# Nanobody variants against a Streptomyces STAS domain-containing protein

The target is a STAS domain-containing protein from Streptomyces.

Target sequence: MDATKPIVLVIAGHLTPAEVPRFYEELYERLYGELAALPDDFGAAEVICEVGGLVRPNLAAVEVLARLRLDARRRGCRVRLRGAARELRLLLDLVGLGDMAL

Starting nanobody, numbered sequentially along the chain: DVQLVESGGGLVQPGGSLRLSCAASGFTFSGYAMSWFRQAPGKEREFIGAISPSGLLAYYADSEKGRFTISRDNSKNTLYLQMNSLRPEDTAVYYCAAARRPDGRTVDDFDYWGQGTLVTVSS

All structures and binding effects described here are computed predictions, not laboratory measurements.

## CDR2 and the target's helical face

Trial 1 makes L57Y in CDR2 of the starting design. Predicted affinity for the target is sharply reduced. The leucine rests against target E26, L27 and R30, whereas the tyrosine variant cannot be placed reliably on the target. The ring may be too large for this space.

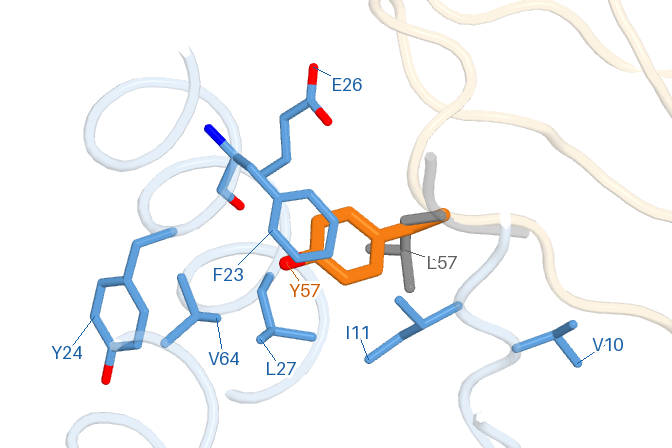
L57Y laid onto the earlier pose, with the old side chain gray, the new one orange, and target residues including F23, E26 and L27 blue. Each close-up shows one of several predicted models, with close polar atoms joined by dashes; the text goes by what most predictions agree on, which may be fewer bonds.

Trial 2 makes S52H, also in CDR2. Following this edit, the modelled complex shows impaired binding. Serine hydrogen-bonds to target E26; histidine still touches E26 but forms no such bond, which probably contributes to the decline. Binder D62 also loses its packing against target K5.

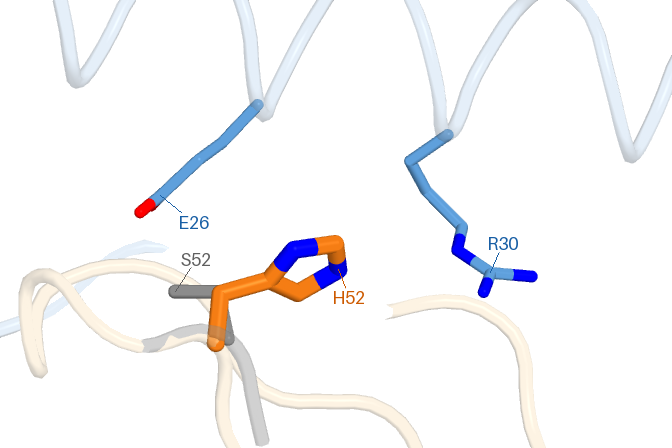
S52H beside target E26 and R30.

Trial 3 makes L56K in CDR2. This binder is predicted to grip the target more tightly and becomes the current lead. Leucine lies against target G13 and F23 and shares a backbone hydrogen bond with A12. Lysine keeps the A12 bond and F23 contact, touches target L15, hydrogen-bonds to the H14 backbone and forms a salt bridge with E19. Its long hydrocarbon stem seems to stand in for leucine while its charged tip reaches polar partners. That apparently outweighs losing the bond from binder S30 to target R22 and the packing of binder D62 against target K5.

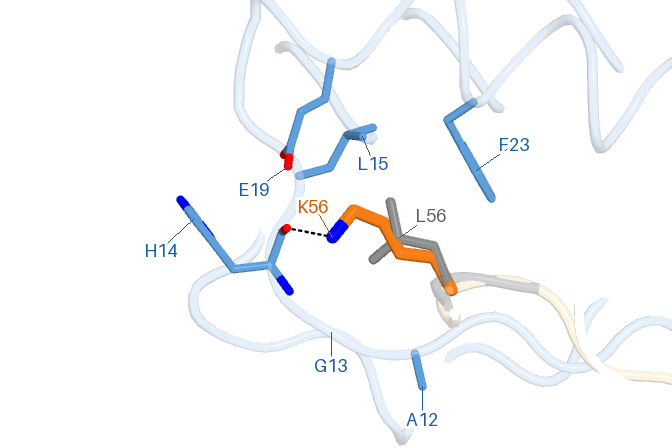
L56K among target A12, H14, L15, E19 and F23.

## CDR2 and CDR3 around target E26 and R30

Trial 4 combines L57M with R105Y in CDR3. Carrying both, the predicted complex appears far less stable than the current lead. Binder L57 nestles among target L9, F23, E26, L27 and R30, and binder R105 forms a salt bridge with target E34. The variant has no dependable binding geometry, and the damage cannot be assigned to either edit.

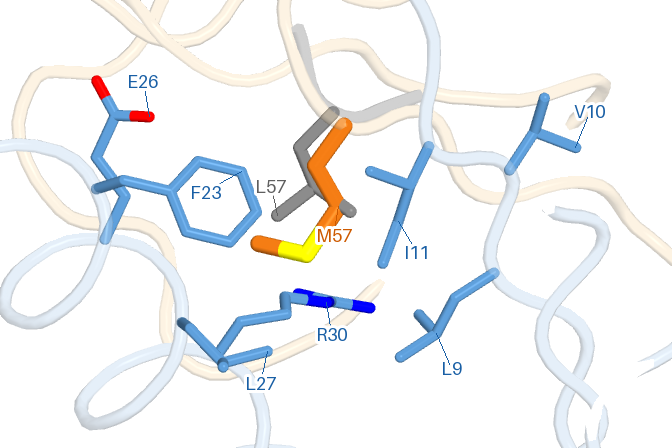
L57M near target L9, F23, E26, L27 and R30.

Trial 5 pairs S52P with P102L in CDR3. For this variant, computed affinity declines. Leucine at 102 extends the proline's contact with target E29 to E25 and E26, but proline at 52 cannot hydrogen-bond to E26. Hydrogen bonds from binder A58 to target V10 and binder Y59 to target R30 also disappear, as does the contact of binder L57 with target L9. CDR2 may have shifted, though either edit could be responsible.

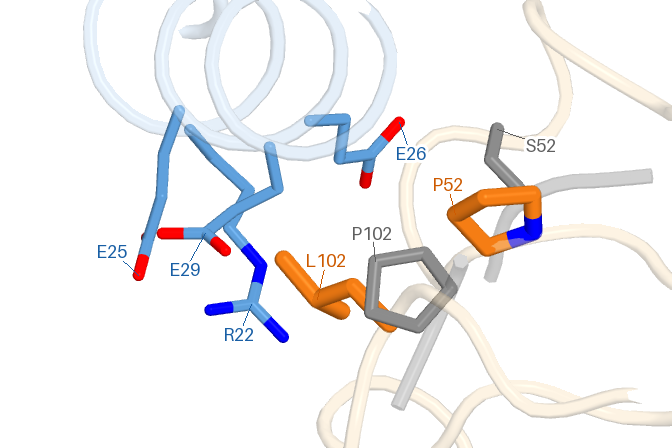
S52P and P102L with target R22, E25, E26 and E29.

Trial 6 makes R105F alone. Expected affinity after this edit is greatly reduced. Arginine pairs with target E34 despite lying near the positive target R30, while phenylalanine leaves the binder's placement uncertain. The salt bridge seems worth more than relief from that repulsion, which also fits the earlier variant containing R105Y.

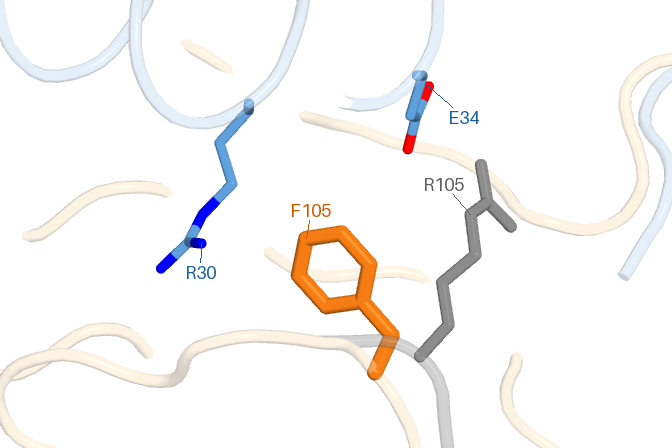
R105F beside target R30 and E34.

## CDR2 between target E19 and E26

Trial 7 makes K56I. Following the edit, predicted binding is severely impaired. Isoleucine cannot reproduce lysine's polar links to target H14 and E19, and no trustworthy arrangement of the complex emerges. Since leucine is accommodated here, isoleucine's branching next to the backbone may be an additional burden.

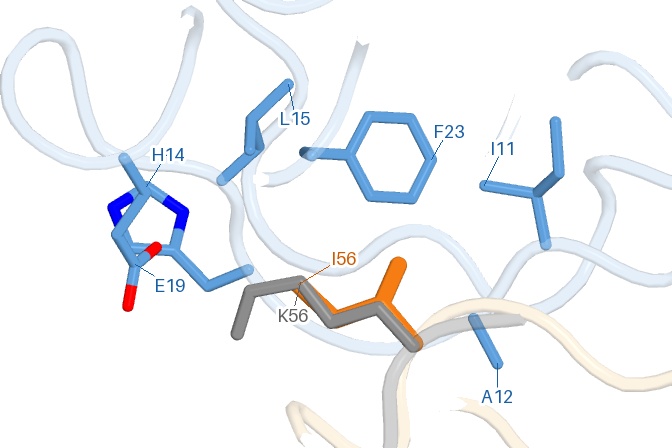
K56I among target A12, H14, L15, E19 and F23.

Trial 8 makes S52K. This binder is expected to hold the target far more loosely. Lysine could in principle pair with target E26, serine's hydrogen-bond partner, yet the variant finds no convincing position. Together with S52H, this suggests that the site needs a short side chain more than a complementary charge.

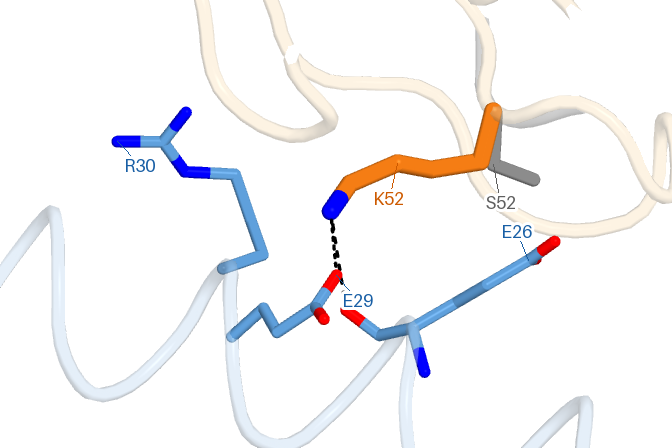
S52K near target E26, E29 and R30.

Trial 9 combines S52V with K56L. With these edits, the modelled complex appears less stable than the current lead. Valine touches target E26 without serine's hydrogen bond. Leucine keeps the links to target A12 and F23 and regains G13, but gives up H14, L15 and E19. Undoing L56K could account for the decline, so valine's own cost is unclear.

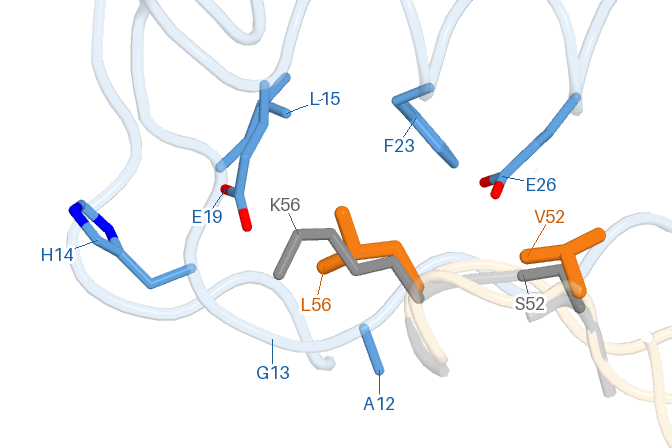
S52V and K56L with target A12, H14, E19, F23 and E26.

## The target strand at V10 and the neighbouring helix

Trial 10 makes A58V in CDR2. For this variant, predicted affinity improves, and it becomes the current lead. Both alanine and valine make a backbone-to-backbone hydrogen bond with target V10, so the local contacts do not explain the gain. Elsewhere, binder Y59 moves its hydrogen bond from target R30 to E34 and settles against that residue, while binder P102 gains a backbone hydrogen bond to target R30. Valine favors extended backbones and may steady the strand pairing.

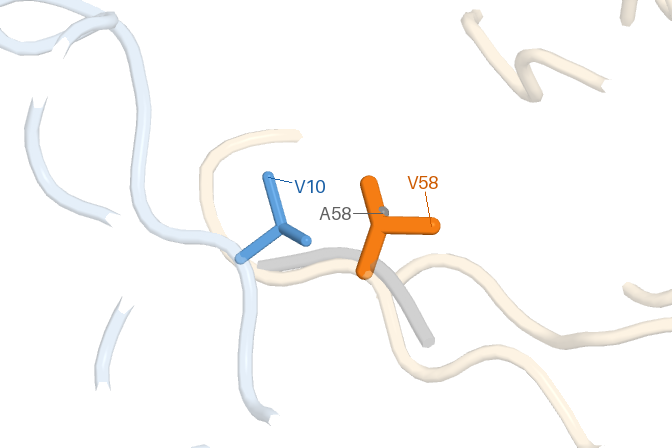
A58V beside target V10.

Trial 11 makes L57Y on this new background. Computed affinity for the target is again sharply reduced. Leucine contacts target L9, F23, L27 and R30, whereas the tyrosine variant has no well-defined fit. The repeat suggests that this largely hydrophobic recess has little room for a bulky ring with a polar tip.

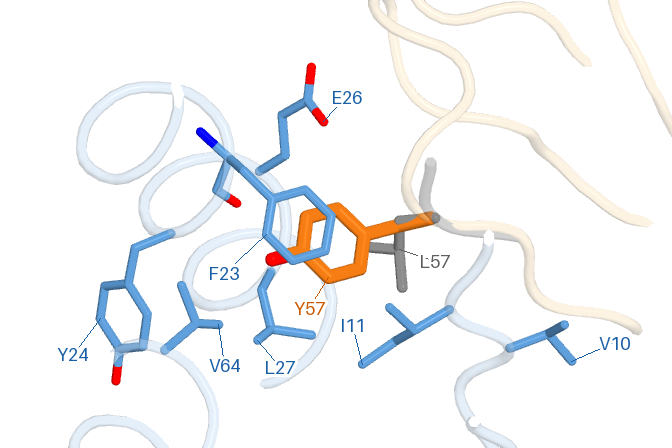
L57Y laid onto the earlier pose, near target I11, F23, E26 and L27.

Trial 12 pairs V58M with P102F. Following these edits, the complex shows improved predicted binding, and both carry into the current lead. Methionine keeps the backbone bond to target V10 and adds packing against it. Proline at 102 touches target E26 and E29; phenylalanine lies against E26 and R30, keeps the backbone bond to R30 and adds another to E29. Meanwhile, binder L57 trades target R30 for E26, and binder K56 loses touch with target L15. Both larger side chains plausibly help, but neither is tested alone.

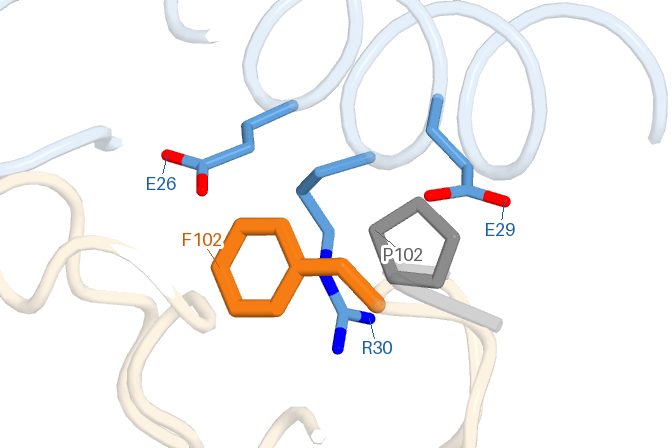
P102F with target E26, E29 and R30.

Trial 13 makes M58W. This nanobody is predicted to bind much more loosely. Tryptophan retains methionine's backbone bond and packing with target V10, and binder Y59 even gains contact with target L9. These contacts do not explain the loss, although the rigid ring might strain the strand pairing.

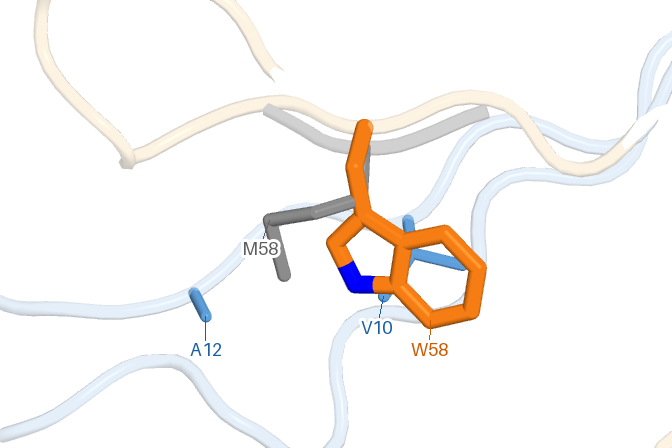
M58W beside target V10 and A12.

## CDR1 and CDR2 around target R22 and E19

Trial 14 makes S54T in CDR2. Carrying it, the modelled complex appears about as stable as the current lead, which stays in place. Threonine preserves serine's backbone and side-chain hydrogen bonds to target E26 and adds packing against R22 and E26. The shared hydroxyl probably matters more than the extra methyl group.

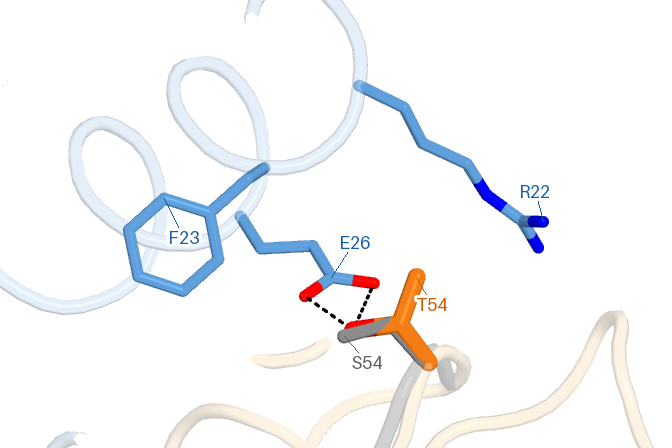
S54T near target R22, F23 and E26.

Trial 15 makes P53N in CDR2. For this variant, expected affinity holds roughly steady, and the edit is not kept. Proline rests on target E26, while asparagine only grazes R22 and E26, and binder S30 loses its backbone bond to target R22. Those contacts seem to contribute little.

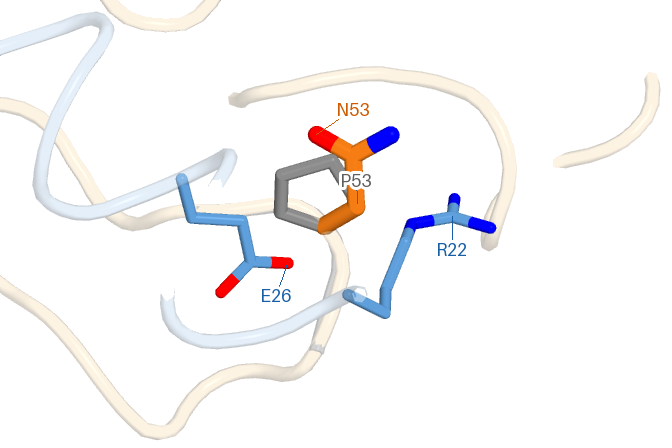
P53N beside target R22 and E26.

Trial 16 makes G31W in CDR1. Predicted affinity afterwards is essentially unchanged, so glycine stays. Both residues merely brush target R22, suggesting that the added bulk lies outside the interface.

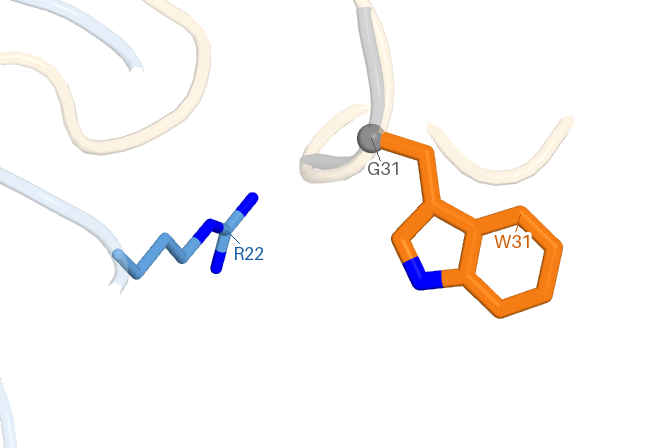
G31W near target R22.

Trial 17 makes K56E. Following this edit, the complex shows heavily impaired binding in the prediction. Glutamate keeps the backbone bond to target A12 and contact with F23, but loses the H14 bond and puts a negative charge beside E19. Binder S30 also loses its bond to target R22, while binder Y59 gains contact with target L9. Turning a salt bridge into repulsion is the likeliest cause.

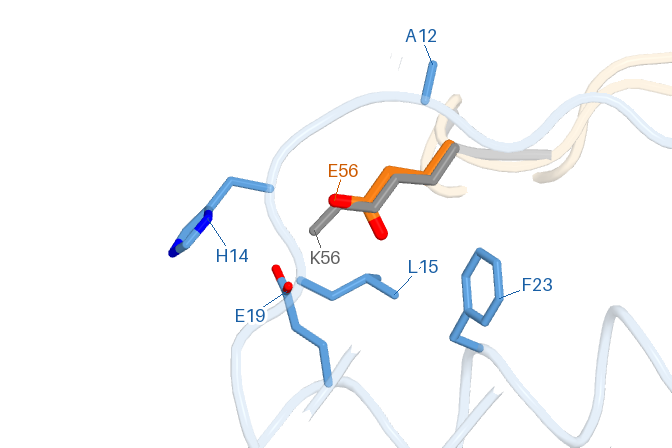
K56E among target A12, H14, E19 and F23.

Trial 18 makes G31Q. This binder is expected to hold the target much as the current lead does, and is not adopted. Glycine's marginal contact with target R22 gives way to no consistent contact, again suggesting a peripheral position.

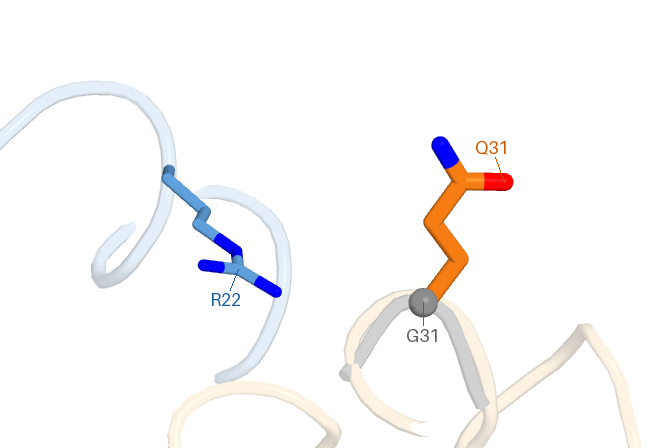
G31Q near target R22.

## The whole interface

The best design overall comes from trial 12. It differs from the start by L56K, A58M and P102F, and is predicted to bind far better, with a confidently modelled interface.

Final sequence: DVQLVESGGGLVQPGGSLRLSCAASGFTFSGYAMSWFRQAPGKEREFIGAISPSGKLMYYADSEKGRFTISRDNSKNTLYLQMNSLRPEDTAVYYCAAARRFDGRTVDDFDYWGQGTLVTVSS

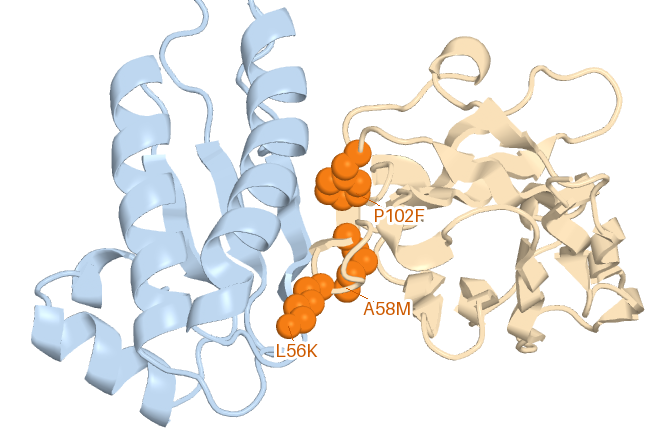
The final complex, with the target pale blue, the binder pale orange and the side chains changed by L56K, A58M and P102F as orange spheres.

The predictions favor a binder whose CDR2 pairs with the target strand, through backbone bonds from positions 56 and 58 to target A12 and V10, while its side chains engage the adjacent helix. They favor lysine at 56 to reach target E19 and H14, leucine at 57 against target F23 and L27, and a medium-sized hydrophobic residue at 58. Small hydroxyl side chains suit target E26: serine at 52, and serine or threonine at 54. In CDR3, they favor arginine at 105 opposite target E34 and, at least alongside binder M58, phenylalanine at 102 against target E26 and R30.

Binder positions 31 and 53 tolerate the substitutions tried without predicted gain. The predictions argue against histidine or lysine at 52, glutamate or isoleucine at 56, and aromatic replacements at 57, 58 or 105.